# Nanobody substitutions against UPF0102 protein FP828_01790

A small helical serine, surrounded by larger hydrophobic and basic side chains, marked this site on the bacterial UPF0102 protein FP828_01790. All structures and binding effects described here were computed predictions, not bench measurements.

Target sequence: MVSEKRISGNLAEDKACSFLEEQGFKIICRNFAVRLGEIDIIAADGEELCFIEVKSSKGGFLPPELKVNKIKQRKIIKTASIYMGKEGKSFNSFRFDVIAFDRGEIRYYRDAFTADI

Starting nanobody: EVQLLESGGGEVQPGGSLRLSCAASGFDLSFFGMSWYRQAPGKQREWVSTITVGGSTYYAESVKGRFTISRDNAKNTLYLQMSSLRAEDTAVYYCAAIALSDDSPSELRISDYDYWGQGTLVTVKP

Predicted complex (target, then binder):
Amino acid sequence: MVSEKRISGNLAEDKACSFLEEQGFKIICRNFAVRLGEIDIIAADGEELCFIEVKSSKGGFLPPELKVNKIKQRKIIKTASIYMGKEGKSFNSFRFDVIAFDRGEIRYYRDAFTADI
Amino acid sequence: EVQLLESGGGEVQPGGSLRLSCAASGFDLSFFGMSWYRQAPGKQREWVSTITVGGSTYYAESVKGRFTISRDNAKNTLYLQMSSLRAEDTAVYYCAAIALSDDSPSELRISDYDYWGQGTLVTVKP
């Protein structure tokens, strides 16, 4: 219930979801939040579960801002693990993606970071 | 609420075998790098073995060839199969979980881990 109201308030996230649906993804959840963190979009790409961070940048200067910093990556990974523990769903694999908006241009980065050492 | 709980410790004769288990609750352990550490009386806690999210395994030289780390993601459980046990393997064994990404440091310190279990005692009789 809380996540539904947050989803309606984010224009960049709305555009990201539309882009993902055009690519054949199924949106499962938006703005999944726990005390330690939040995941912007959770979507299925076939049998693969995608945890997606939506980012906006200014002036087309992306390389440092493109990367989700280490603290945020760890928060996303921990939040995703709690989502999976609560939902109990079975997917063959999962990944962490980034959708970045640069002056209205969308860029999609698959496997932007991993939960591997 | 997140918890790691070790079990399977006990007394064993030299040359014997034990299997340790580490059950995770409140989170999905498949998202984490998982490690075993041990601490003998009067000694520092030392690294034993690690299994990555991708399934690669690494071992301390002192246990290589004798210990096998594995995980069962369906049971949300980490294992350490110990064989050819020696007196110097006597210690409290701890499991630990770390949420890492591809930009994390190559060497892990005890302070880098997100969750720790309470430990299970393994005693190899003299």

Numbering is sequential along each chain, not an antibody scheme. The serine was target S81, and binder F27, D28, F31 and F32 gathered around it. Each trial was compared with the parent, meaning the best design up to that point.

## CDR1 and CDR3 along the target helix

When the binder underwent F27L, its complex was predicted to form far less readily. The CDR1 ring had rested on target S81, and with leucine the nanobody could not be placed reliably. A flat aromatic face may cover this part of the helix better than a branched side chain.

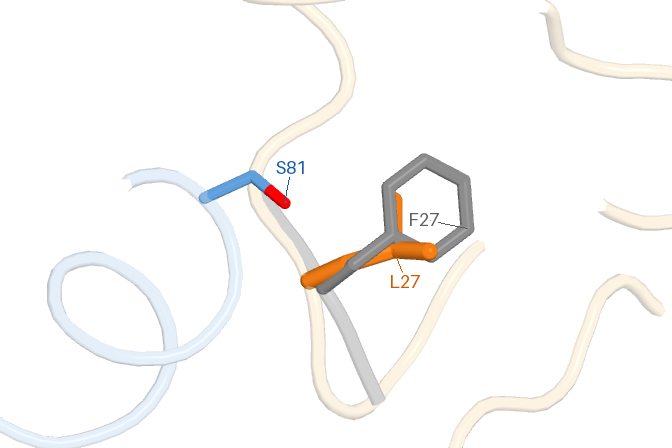
F27L beside target S81, with the old side chain in gray, the new one in orange and target residues in blue. Only one of the repeated predictions is pictured each time, with dashes for its possible hydrogen bonds; the discussion ignores those that don't recur across predictions.

D103K was rated strongly affinity-enhancing in the prediction and entered the parent. The CDR3 aspartate had only grazed target K70 and Q73, and the lysine found no steady partner, so direct contacts did not explain the gain. Elsewhere, binder F27 reached target I82, binder I98 met target I117, and binder L100 shifted from I117 to K70. Binder A99 and S101 lost their hydrogen bonds to the target.

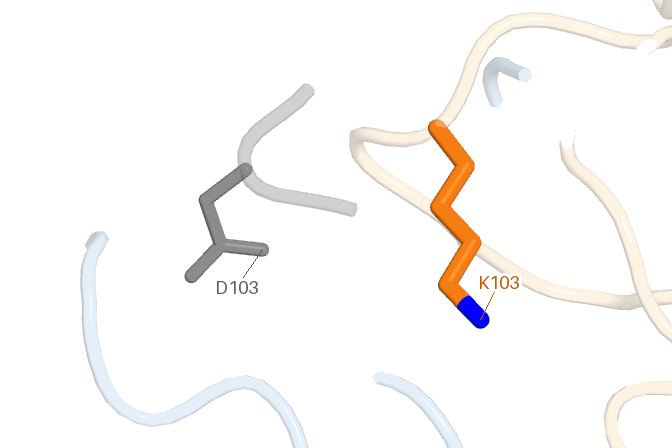
D103K, with the old binder laid onto the new pose and no target residue near enough to draw.

With F27Q, predicted binding was greatly diminished. The ring's packing against target S81 and I82 gave way to an uncertain pose. Since neither a polar amide nor the hydrophobic leucine could stand in, ring shape probably mattered.

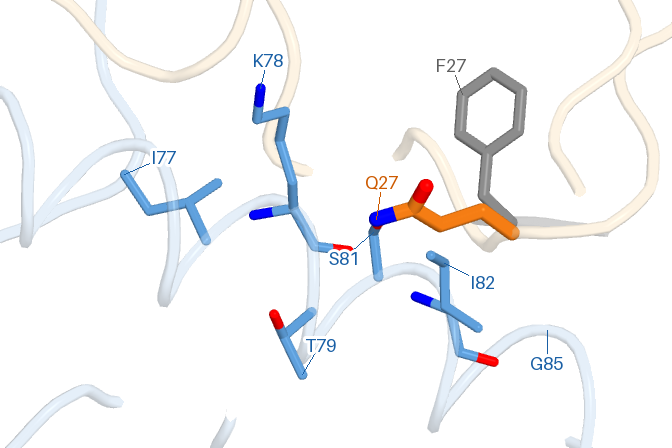
F27Q laid onto the parent's pose, among target I77, K78, T79, S81, I82 and G85.

A99I was flagged for lower predicted affinity. This CDR3 alanine had touched target I77, while isoleucine also reached R74 and K78 and made a backbone hydrogen bond to R74. However, binder F32 lost target K78 and binder I98 lost target I117, suggesting that the added bulk displaced its neighbours. Alanine stayed.

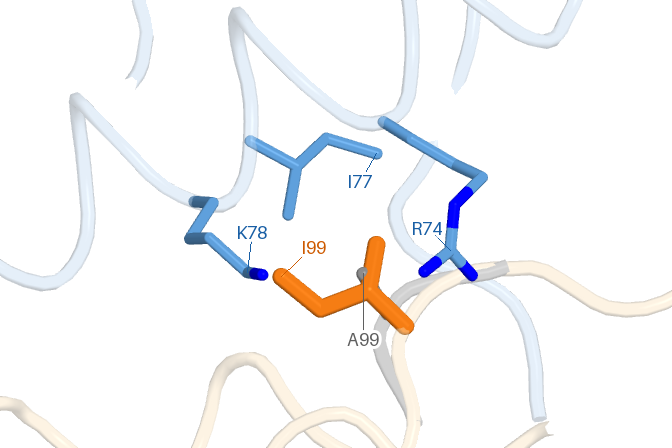
A99I with target R74, I77 and K78.

## The hydrophobic pocket and CDR3

With F31L+S101T, the complex was expected to form less readily. Binder F31 had occupied a pocket between target helix residues I77, A80, S81 and M84 and strand residues F51, F94 and F96. Leucine fell short of F51 and F96, while binder position 101 remained peripheral. Shallower filling was a plausible cost, though neither substitution was tested alone.

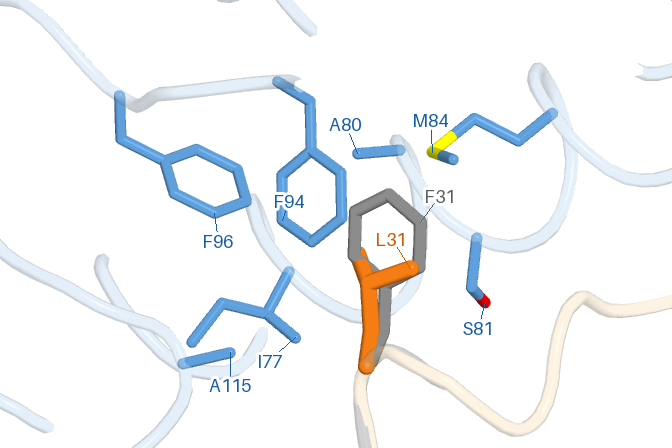
F31L, from F31L+S101T, with target I77, A80, S81, M84, F94, F96 and A115.

The prediction marked F31L+S101P as affinity-enhancing, and both substitutions were carried forward. Leucine again missed target F51 and F96, and proline only brushed target I117. Binder G54 and A99 gained backbone hydrogen bonds to target D116 and R74 respectively, although binder D114 lost its salt bridge to R74. This variant differed from the previous one only at position 101, so proline outperformed threonine, perhaps by restraining CDR3.

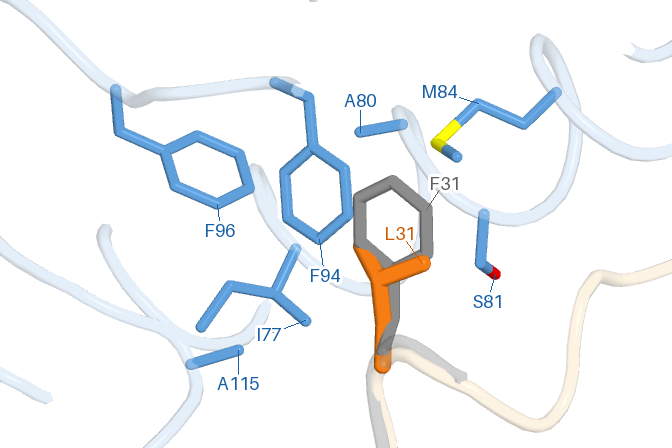
F31L, from F31L+S101P, with target I77, A80, S81, M84, F94, F96 and A115.

Next came D28A+L31F, which enhanced modelled binding and became the parent. The restored ring regained target F51 and F96. Alanine lost some packing on target S81 but kept the M84 contact and the backbone-to-backbone hydrogen bond with S81, which needs no particular side chain. Refilling the aromatic pocket was a reasonable explanation, but the two contributions could not be separated.

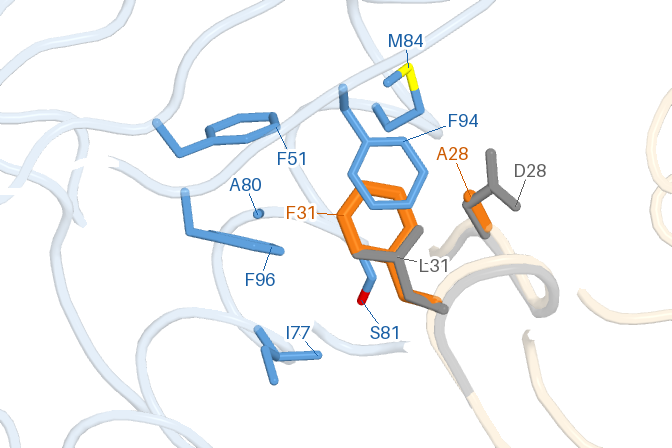
D28A+L31F with target F51, I77, A80, S81, M84, F94 and F96.

## Around the target's C-terminal tail

For G54K, predicted affinity was about flat, and glycine was retained. This CDR2 position exchanged a backbone hydrogen bond to target D116 for packing and a salt bridge with the same residue. The new charge pair apparently did little more than replace what was lost.

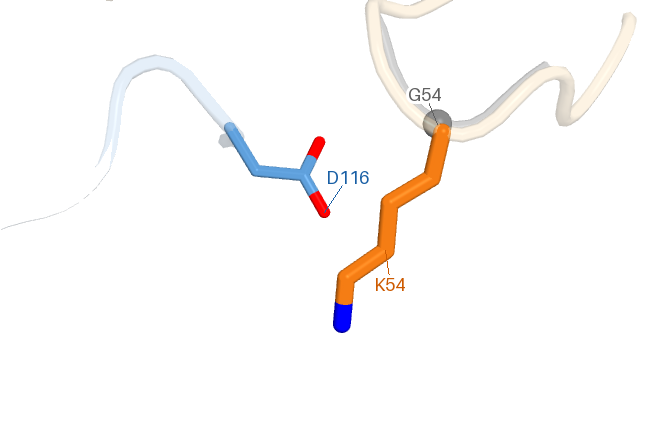
G54K beside target D116.

Once the binder carried S30G+P101S, the complex was predicted to form less readily. Before and after, these positions only skimmed target F94 and I117 respectively. Despite some new packing elsewhere, binder G54 lost its bond to target D116, and binder L100 left target I77 and A115. That fitted a loop-shaping role for proline, although the added glycine may also have contributed.

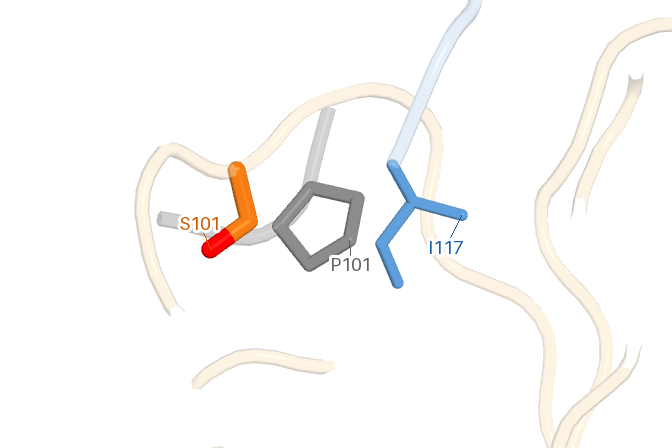
P101S beside target I117.

## The CDR1 edge and the helix's basic residues

F27L+D102N came out as affinity-reducing in the prediction. Leucine held on to target S81 but lost I82, and the neutral asparagine gave up the salt bridge that binder D102 had made with target R74. Either loss could have been responsible.

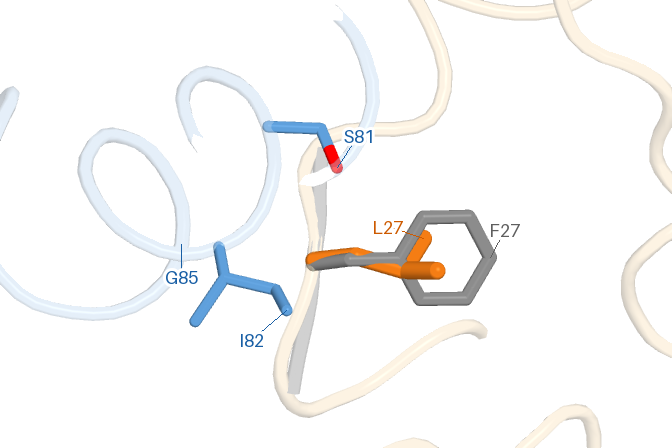
F27L, from F27L+D102N, with target S81, I82 and G85.

In the F27E+G54A trial, computed binding was sharply diminished. The parent had used these positions to cover target S81 and I82 and to hydrogen-bond with D116, but the variant had no dependable pose. Putting a charge in the ring's place was a likely cost, while the alanine's effect remained unknown.

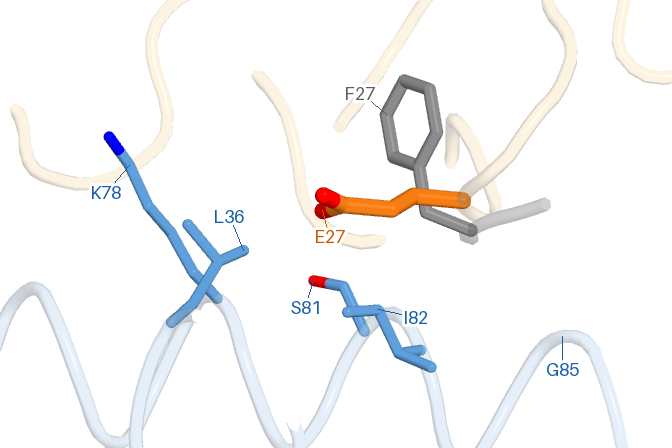
F27E with target L36, K78, S81, I82 and G85.

G26L registered essentially no change in predicted affinity and was not kept. Glycine and leucine alike sat at the fringe of target I82, so the extra hydrophobic surface seemed to go unused.

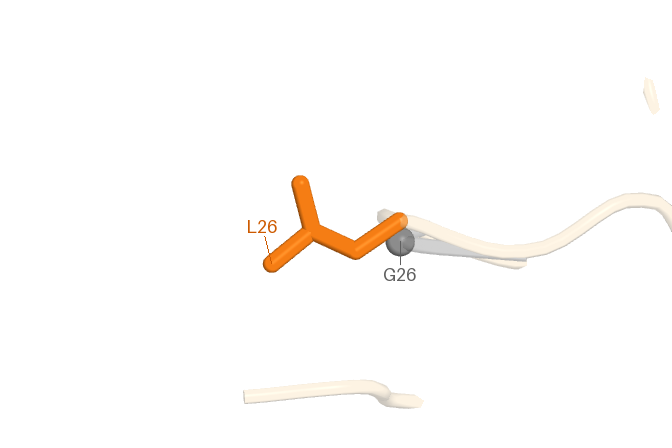
G26L, with no target residue near enough to draw.

Given F27L+D114G, the complex was expected to form far less readily. Leucine again lost target I82, and glycine removed binder D114's packing and salt bridge with target K78. The drop exceeded that of F27L+D102N from the same parent, hinting that D114G was the costlier partner, whether through lost contacts or a looser backbone.

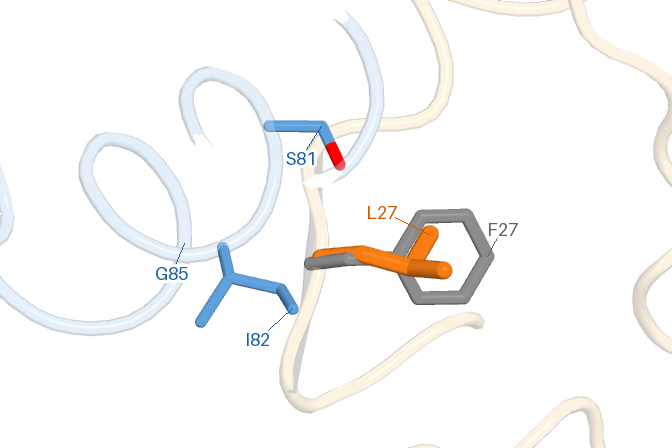
F27L, from F27L+D114G, with target S81, I82 and G85.

G26E was modelled as roughly affinity-neutral, leaving the parent unchanged. Glutamate kept the glancing contact with target I82 and approached K86 without forming a salt bridge. Merely bringing opposite charges near each other appeared insufficient.

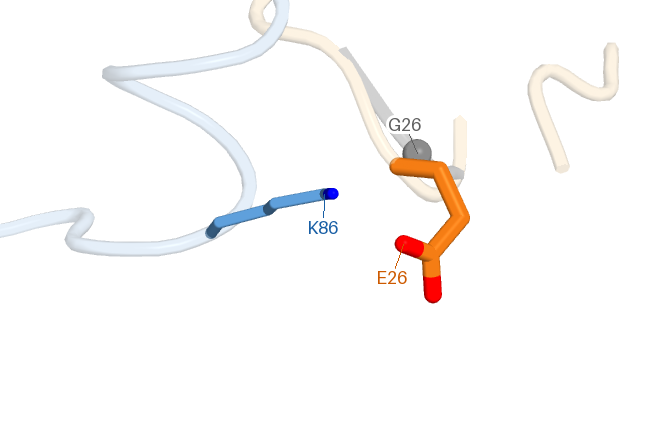
G26E beside target K86.

## CDR3 around target R74

With T52S+L100Y, predicted binding was diminished. Binder L100 had spanned target Q73, R74 and I77 on the helix and A115 and I117 on the tail. Tyrosine gained K70 and a hydrogen bond to Q73, but lost the tail contacts and the backbone bond to R74. The salt bridge with R74 also passed from binder D102 to D114. Binder position 52 made little contact either way, so tyrosine was the likelier cause, though it was not isolated.

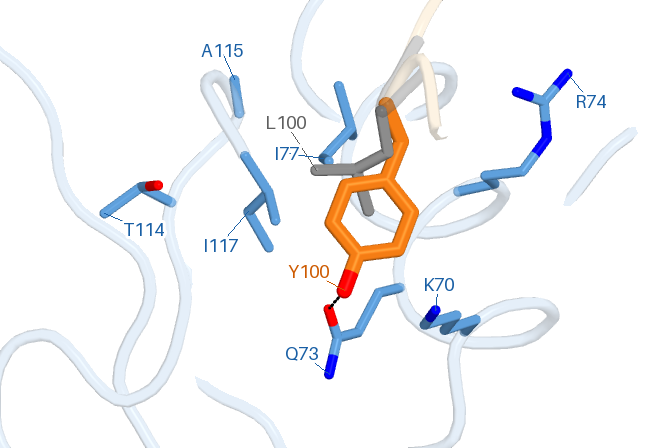
L100Y with target K70, Q73, R74, I77, T114, A115 and I117.

A99D sent predicted affinity steeply down. Alanine had made a backbone hydrogen bond to target R74, and with aspartate no trustworthy pose emerged, despite the basic residues nearby. Together with A99I, this suggested a position with room for only a small side chain.

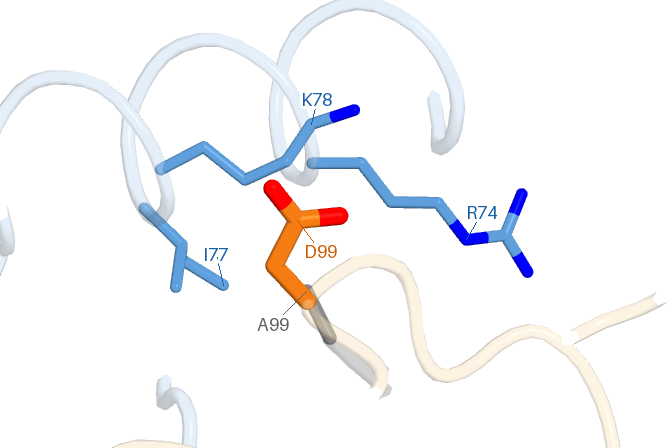
A99D laid onto the parent's pose, with target R74, I77 and K78.

## The interface as a whole

The best design came from the D28A+L31F trial. It differed from the start by D28A+S101P+D103K and was predicted to bind far better.

Final nanobody: EVQLLESGGGEVQPGGSLRLSCAASGFALSFFGMSWYRQAPGKQREWVSTITVGGSTYYAESVKGRFTISRDNAKNTLYLQMSSLRAEDTAVYYCAAIALPDKSPSELRISDYDYWGQGTLVTVKP

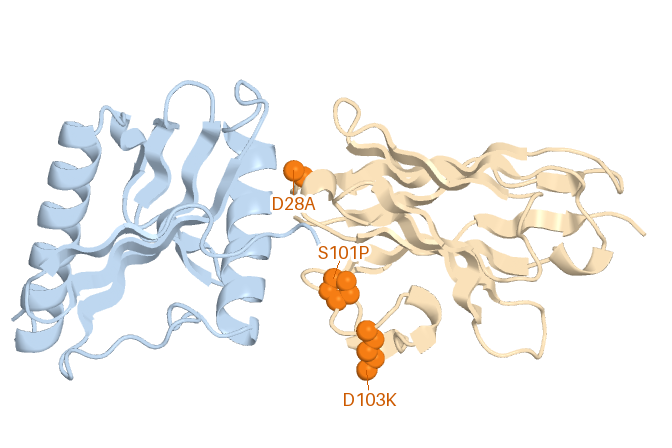
The final complex, with the target in pale blue, the binder in pale orange and side chains that differ from the start as orange spheres.

In CDR1, the predictions favored phenylalanine at binder position 27, over target S81 and I82. Less conclusively, they favored another at 31, deep in the aromatic pocket. Alanine sufficed for the backbone bond at 28.

In CDR3, they favored a small A99, an aliphatic L100 spanning the target's helix and tail, and acidic D102 and D114 facing target R74 and K78, although the evidence for those last three came from paired substitutions. Binder P101 and K103 were preferred despite making little direct contact.

The changes to avoid were replacing the ring at 27, adding bulk or negative charge at 99, and probably removing either salt bridge. The larger side chains tried at 26 and 54 brought no predicted benefit.